# Shaping a nanobody against a DUF1871 domain-containing protein

A phenylalanine at the end of a helix is the most distinctive residue of our site, on a DUF1871 domain-containing protein. Around it lie small hydrophobic side chains and acidic residues. Every structure and every effect on binding here is computed, not measured.

Target: MRTGTGLTEKNLRQFLDEWDPIGVADEVPDEYDCMIAPLLVRLRRGADQAEIAAFLRTELVEHFGLTPAPSEPEAVATRLMALKAEAA

Starting nanobody: QVQLVESGGGSVQAGGSLRLSCAASGYTNDNYIMAWFRQAPGKGDERVAVIIRSTGRTNYADSVKGRFTISQDNAKNTVYLQMNSLKPEDTALYYCASKPPGSGKGGRLNWGQGTQVTVSS

Folding the sequences together gives this model.
């Protein structure tokens, strides 16, 4: 386990469940688990906000079938980068 | 095949009420979620209300809490959205959507055709 990164699967699941784009996280806490491992890999490899936003947009559109507001993936990515920085 | 048929949209003055319906077919049990989303120009899909069919539990967007109520009729495989105290900013195309719960279950939402709600001042 790498204790110096700070960001864990638990932290990321909590973040995704708080975002909750479908609105079911209180009853279906694993709804967004498909995104956890891919996000951790990207963040630990140094992905920037734009790369994270692109990943989130693809998941919303392709995996979930949603059409996000134009700025939503970018805004969520910014919040996730802040979470990563706080966990360091 | 899952099919969702919406009805109940229309035009109303601010302060008015409308009731939307979404009839589902193709599910053999109640292990799925039903949701109302809306799309206004420039906003993308905004989640409005969700119901877990098997438990009856609900969740609402903050912008509609206290004004909108999602409900279900298990005998008819139908979900309703009661919209009260409507505001011009509620104007949108309202979509019914559904899926089995969990990220591995189907993934993509199933969508209805949408029903227009227009609220004038």
């Amino acid at each position: 386990m790498r204790t110096g990164t700070g960001l864990t699967e638990k932290n990321l699941r909590q973040f995704l469940d708080e975002w909750d784009p479908i609105g079911v996280a209180d009853e279906v806490p694993d709804e967004y688990d498909c995104m956890i491992a891919p996000l951790l890999v990207r963040l630990r490899r140094g992905a920037d906000q734009a790369e994270i936003a692109a990943f989130l947009r693809t998941e919303l559109v392709e995996h979930f079938g949603l059409t996000p507001a134009p700025s939503e993936p970018e805004a969520v990515a910014t919040r996730l980068m802040a979470l990563k920085a706080e966990a360091a | 095949q899952v099919q969702l048929v919406e009805s109940g949209g229309g035009s109303v003055q601010a302060g008015g009420s409308l009731r939307l319906s979404c009839a589902a077919s193709g599910y053999t049990n109640d292990n799925y979620i039903m949701a109302w989303f809306r799309q206004a120009p420039g906003k993308g899909d905004e989640r409005v209300a969700v119901i877990i069919r098997s438990t009856g539990r609900t969740n609402y967007a903050d912008s509609v809490k206290g004004r909108f109520t999602i409900s279900q009729d298990n005998a008819k495989n139908t979900v309703y959205l009661q919209m009260n105290s409507l505001k011009p900013e509620d104007t949108a195309l309202y979509y019914c959507a559904s899926k089995p719960p969990g990220s591995g279950k189907g993934g993509r939402l199933n969508w209805g055709q949408g029903t227009q709600v227009t609220v004038s001042s």

Numbering runs sequentially along each chain, without an antibody scheme. Residues belong to the nanobody unless marked as the target's. Each mutant is built on, and compared with, the best design so far, called the parent sequence.

## Mutant 1

Is P101I+L109H expected to keep, gain or lose binding?

Result: It is likely to lose a great deal.

In the parent's CDR3, P101 rests on target V28, while L109 touches target L66 and forms a backbone hydrogen bond with target F64. The mutant cannot be placed reliably. Polar histidine may suit these hydrophobic neighbours poorly.

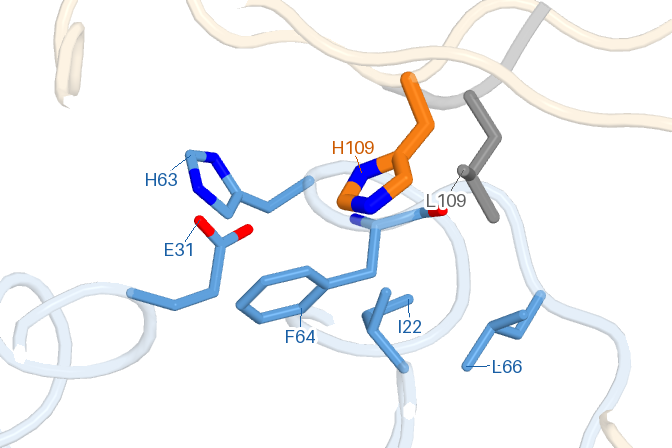
L109H near target I22, F64 and L66, with the old side chain gray, the new one orange and target residues blue. Each close-up shows one of several predicted models, with close polar atoms joined by dashes; some don't hold up in repeat predictions, and the text doesn't count them.

## Mutant 2

Does V50L+K99N+G107D+L109F bring stronger predicted binding?

Result: No, it weakens sharply.

No dependable complex emerges. Asparagine cannot reproduce K99's salt bridge to target E31, and D107 adds negative charge near an acidic surface. Larger side chains may also crowd target G23 and L66, which V50 and L109 respectively touch.

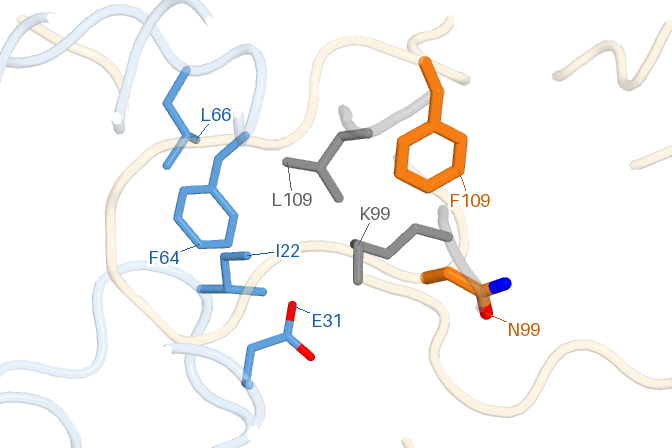
L109F and K99N overlaid on the parent's pose, near target E31, F64 and L66.

## Mutant 3

Would T55S+P100L help or hurt the modelled interaction?

Result: Help. Both mutations enter the parent sequence.

In CDR2, S55 hydrogen-bonds to target E27, where threonine made no lasting contact; perhaps the unbranched side chain orients its hydroxyl more easily. Position 100 has no stable contact before or after, but could reshape CDR3. L109 also reaches target I22, while R57 loses its salt bridge to target E27.

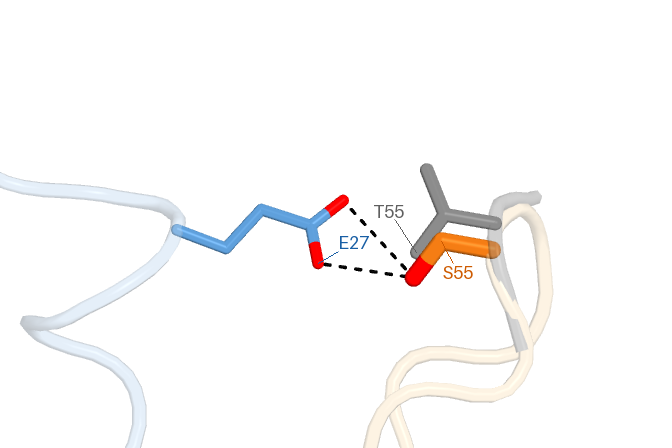
T55S beside target E27.

## Mutant 4

If S55H+N59R+G102Y+S103R were built, would it be expected to beat the parent at binding?

Result: Probably not; it is predicted to fall far short.

H55 still hydrogen-bonds to target E27, and Y102 keeps the backbone bond to target E31. R59 trades a hydrogen bond with target G23 for a salt bridge with target D20, and R57's bridge returns. R103 loses serine's faint touch on target D30. These contacts do not explain so large a drop.

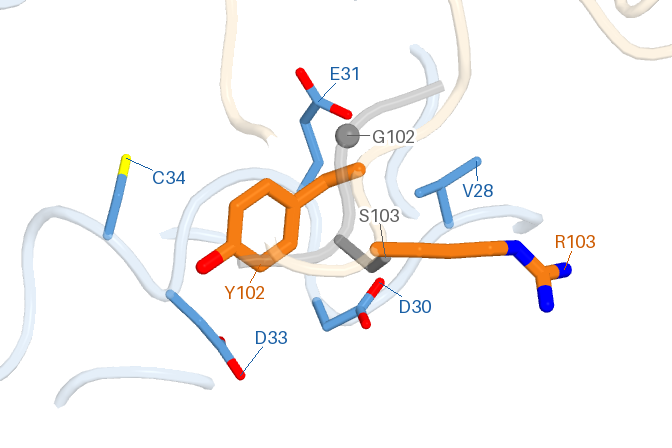
G102Y and S103R near target D30, E31 and D33.

## Mutant 5

Does I33L+N59S+G102A+R108K compromise predicted binding?

Result: Yes, severely.

L33 still meets target V24, but S59 and A102 lose their positions' hydrogen bonds to target G23 and E31. K108 keeps the charge yet drops arginine's bonds to the backbone of target V61 and E62. This suggests that arginine's branched array of hydrogen-bond donors matters beyond its charge.

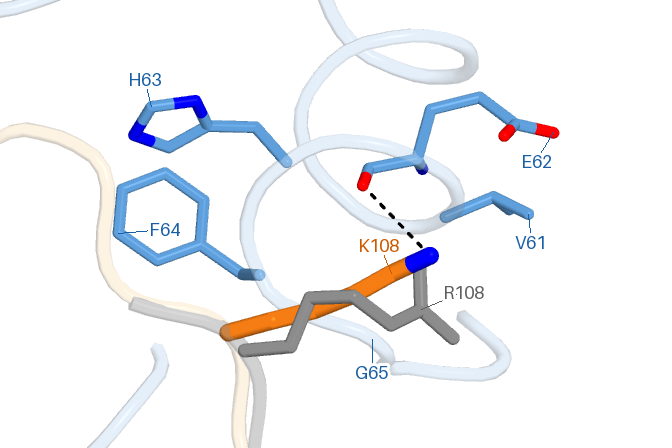
R108K beside target V61, E62 and G65.

## Mutant 6

Should we expect P101E+K105F+G106S+G107P to keep, gain or lose binding?

Result: A heavy loss is likely.

The mutant finds no convincing pose. E101 puts an acid where proline touched target V28, near the target's own acids. Positions 105 to 107 made little or no contact, but replacing two glycines may restrict how CDR3 bends.

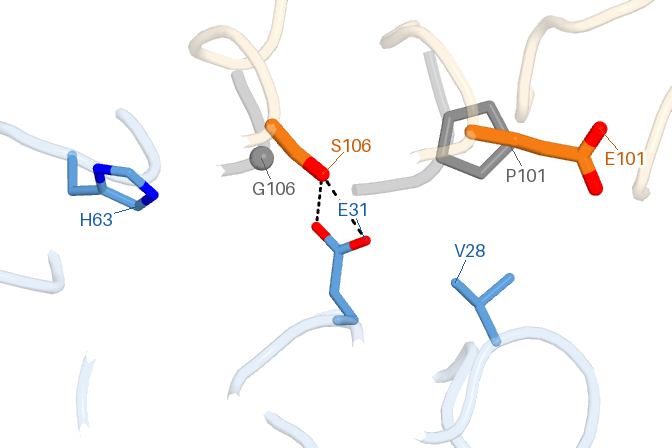
P101E and G106S near target V28, E31 and H63.

## Mutant 7

Is I33V+S55E+S103N+R108Y predicted to bind more strongly than the parent?

Result: No, much more weakly.

Its placement is uncertain. E55 could repel target E27, the former partner of serine. Tyrosine lacks R108's multiple donors, and V33 offers less surface to target V24.

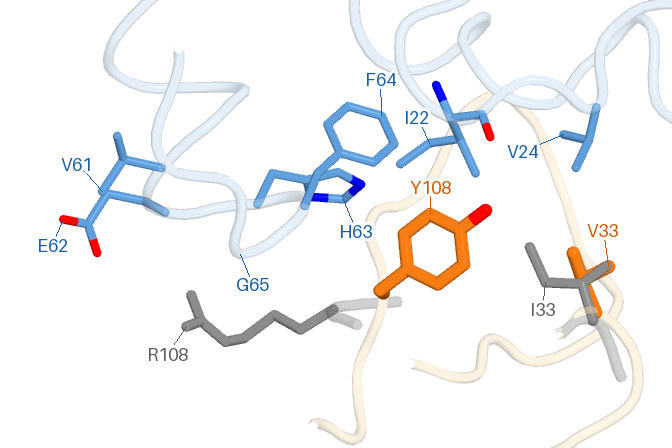
R108Y and I33V overlaid on the parent's pose, near target V24, V61 and E62.

## Mutant 8

Would R57N+S103N+G107I+R108S help or hurt predicted binding?

Result: Hurt.

N57 hydrogen-bonds to target E27 where arginine lay against it, N103 meets target C34, and I107 only grazes target H63. S108 still touches target F64 but loses the bonds to target V61 and E62, plausibly outweighing the gains.

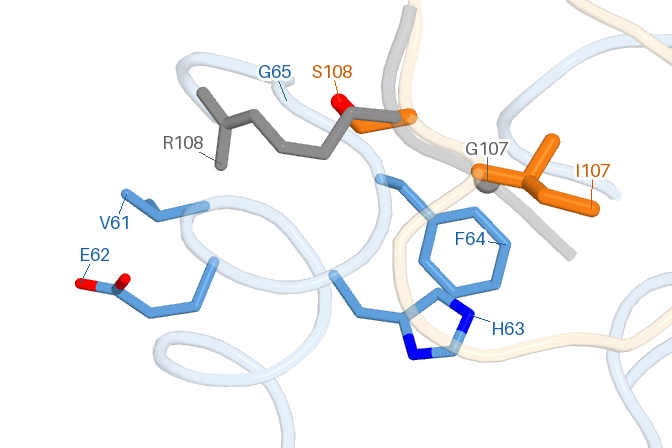
R108S and G107I near target V61 through G65.

## Mutant 9

Assuming we made G102R+K105Y+G106N+R108N, would we expect it to outbind the parent?

Result: Probably not; the prediction puts it far behind.

No trustworthy pose appears. Asparagine may be too short to replace R108's bonds, and losing two glycines could distort the loop where G102 bonds to target E31.

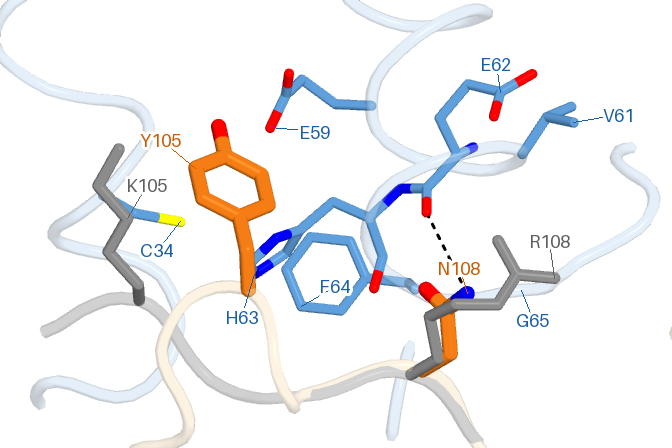
R108N and K105Y near target E59, V61 and E62.

## Mutant 10

Is modelled binding compromised by S55K+R108E?

Result: Yes, badly.

Lysine looks a reasonable partner for target E27, yet no reliable complex forms. E108 is the likelier culprit: a carboxylate cannot donate arginine's hydrogen bonds to the backbone of target V61 and E62.

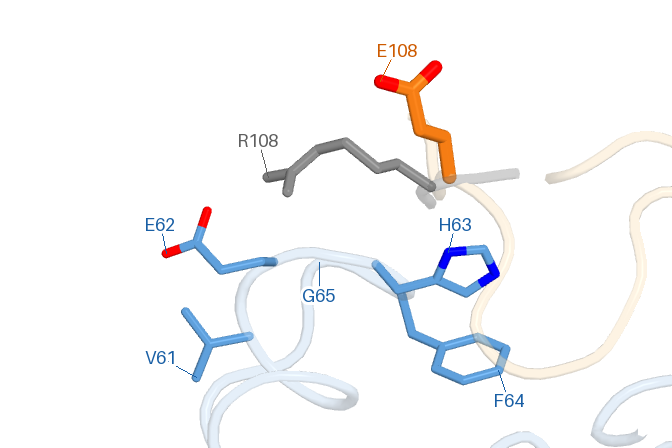
R108E overlaid on the parent's pose, near target V61 and E62.

## Mutant 11

Will N59R+G102R+S103K+R108I keep, gain or lose predicted binding?

Result: It is expected to lose much of it.

The pose is unresolved. Three positions with hydrogen bonds change together: 59 to target G23, 102 to target E31, and 108 to target V61 and E62. Extra positive charge apparently fails to compensate, even on this acidic site.

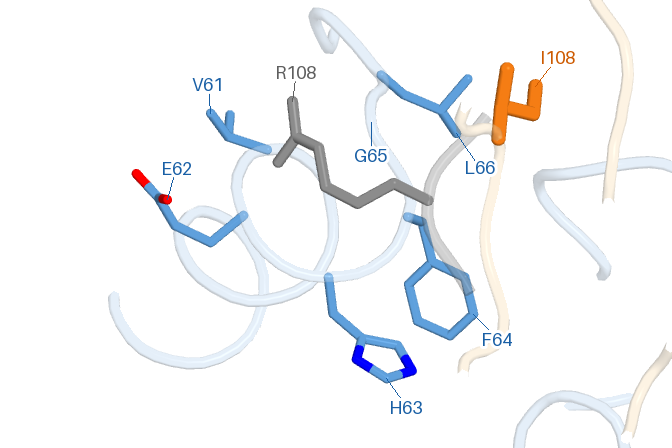
R108I near target V61 through L66.

## Mutant 12

Does N59W+G102V+S103R+K105H strengthen computed binding?

Result: No, it falls steeply.

There is no credible pose to inspect. Tryptophan may not fit where N59 bonds to target G23, and branched valine could strain the backbone that meets target E31.

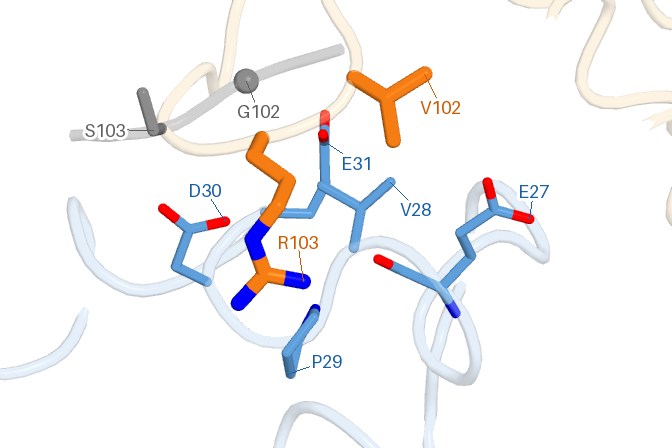
S103R and G102V overlaid on the parent's pose, near target V28, D30 and E31.

## Mutant 13

Would I33T+S54G+R57F+R108L help or hurt in the prediction?

Result: Hurt, and greatly.

The mutant has no settled placement. Hydrophobic residues replace arginines beside target E27 and E62, presumably a poor exchange. T33 offers target V24 less hydrophobic surface, while S54 had no regular contact to lose.

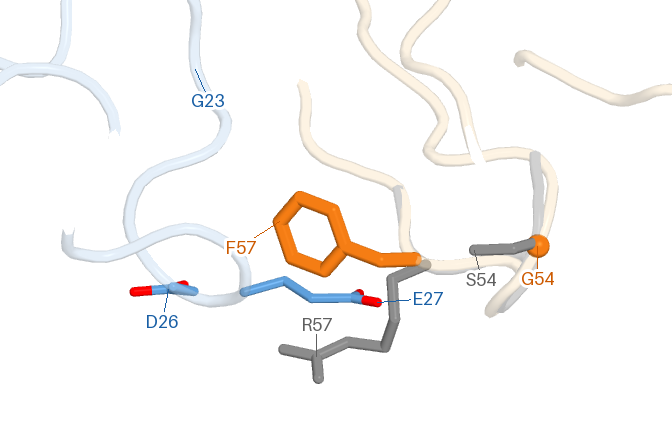
R57F and S54G overlaid on the parent's pose, near target G23, D26 and E27.

## Mutant 14

If I33Y+P101A+G104R+K105Y were built, would it be expected to bind better than the parent?

Result: Most likely, yes; it is predicted to come out ahead. All four mutations join the parent sequence.

In CDR1, isoleucine touched only target V24. Y33 spans target I22, V24 and E31 and hydrogen-bonds to that glutamate: a ring for the hydrophobic patch, a hydroxyl for its acidic edge. A101 keeps target V28, while R104 and Y105 make no persistent contact. S103 gains a backbone bond to target D30, though R108 loses its bond to target V61. Tyrosine is the plausible driver, but is not tested alone.

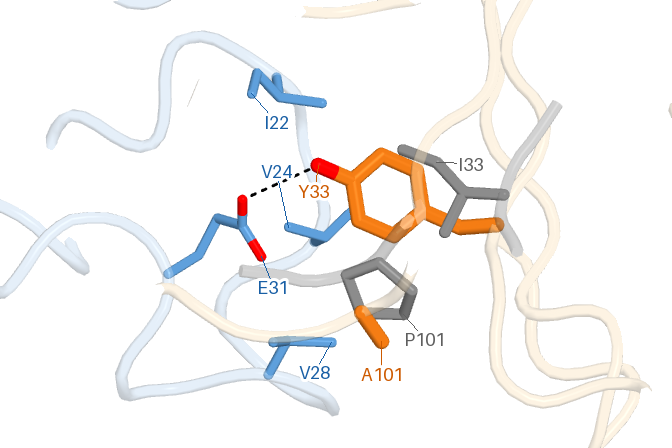
I33Y and P101A beside target I22, V24, V28 and E31.

## Mutant 15

Does G102R+S103A compromise the expected binding?

Result: Yes, by a wide margin.

In the parent, G102 hydrogen-bonds to target E31 and S103 to target D30. Neither replacement holds any contact, and A101 leaves target V28. This stretch of CDR3 seems to peel away, whether from added bulk, the missing hydroxyl or both.

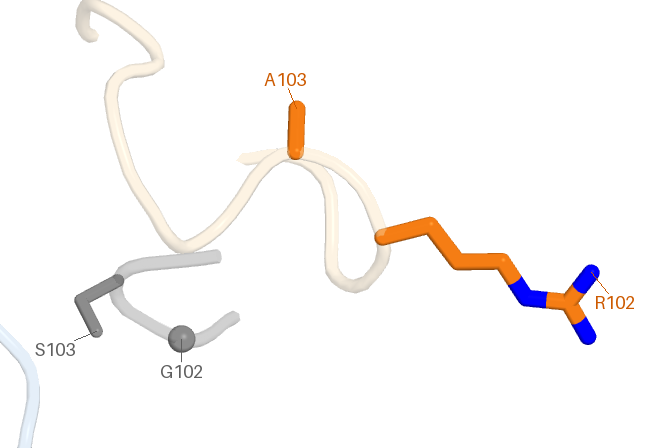
S103A and G102R, with the parent overlaid on the new pose and no target residue near enough to draw.

## Mutant 16

Is A101F+G107I+R108N+L109I likely to keep, gain or lose binding?

Result: A large loss is predicted.

F101 retains target V28, and I107 merely brushes target H63. N108 loses the hydrogen bonds to target E62 and H63. I109 still touches target I22 but gives up target L66 and the backbone bond to target F64. The grip on this helix end apparently loosens.

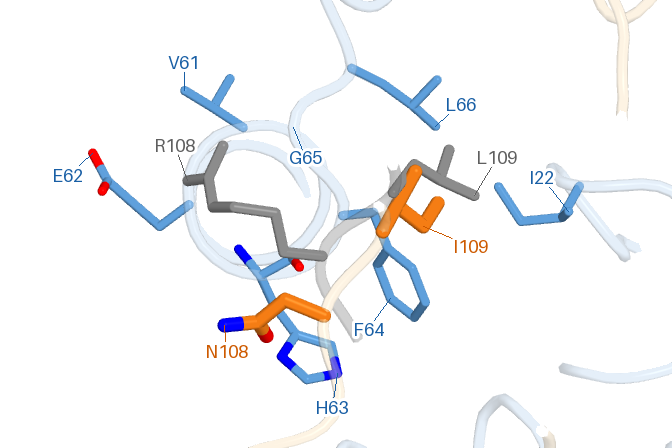
L109I and R108N near target I22, E62, H63, F64 and L66.

## Mutant 17

Does Y33N+A101F yield stronger predicted binding?

Result: No, far weaker.

N33 scarcely reaches target I22 and V24 and loses the bond to target E31, while F101 still touches target V28. Losing the ring is the apparent cause, though F101 appears only in weaker mutants and may share the blame.

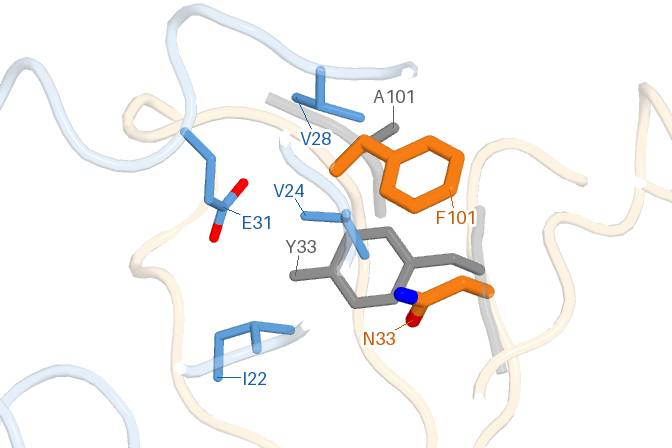
Y33N and A101F beside target I22, V24, V28 and E31.

## What this target wants

The best design is mutant 14, carrying I33Y+T55S+P100L+P101A+G104R+K105Y. It has a confidently modelled interface and is predicted to bind far better than the start.

Final nanobody: QVQLVESGGGSVQAGGSLRLSCAASGYTNDNYYMAWFRQAPGKGDERVAVIIRSSGRTNYADSVKGRFTISQDNAKNTVYLQMNSLKPEDTALYYCASKLAGSRYGGRLNWGQGTQVTVSS

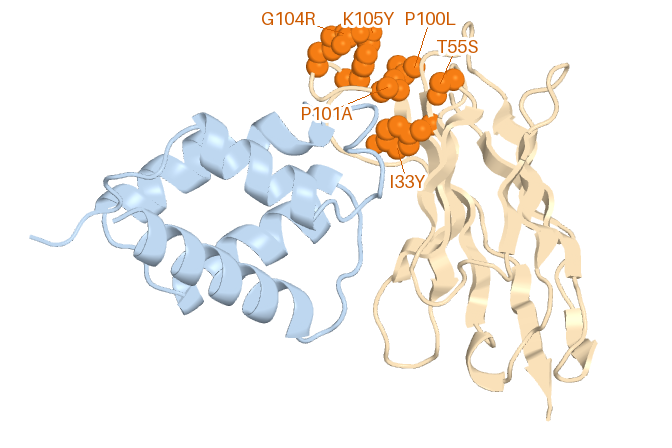
The final complex, with the target pale blue, the nanobody pale orange and side chains changed from the start as orange spheres.

Every mutant changes several residues, so preferences at single positions are inferences. The predictions favor hydrophobic cover with well-placed hydrogen bonds: Y33 across target I22, V24 and E31, L109 against target I22 and L66, and a compact residue at 101 on target V28. The unmutated framework residues F37, D45, R47 and W111 complete the surface, meeting target I22, G23 and G65 through T67.

For the acids, they favor S55 and R57 at target E27, K99 at target E31, and the small G102 and S103 along target D30 and E31. N59 supplies a hydrogen bond to the backbone of target G23, and R108 bonds to the backbone at the helix end.

They argue against replacing R108, even with lysine, enlarging G102, shrinking Y33 or adding acids to the contact loops. Positive charge alone is not enough: the favored side chains also have the size and shape to reach their partners.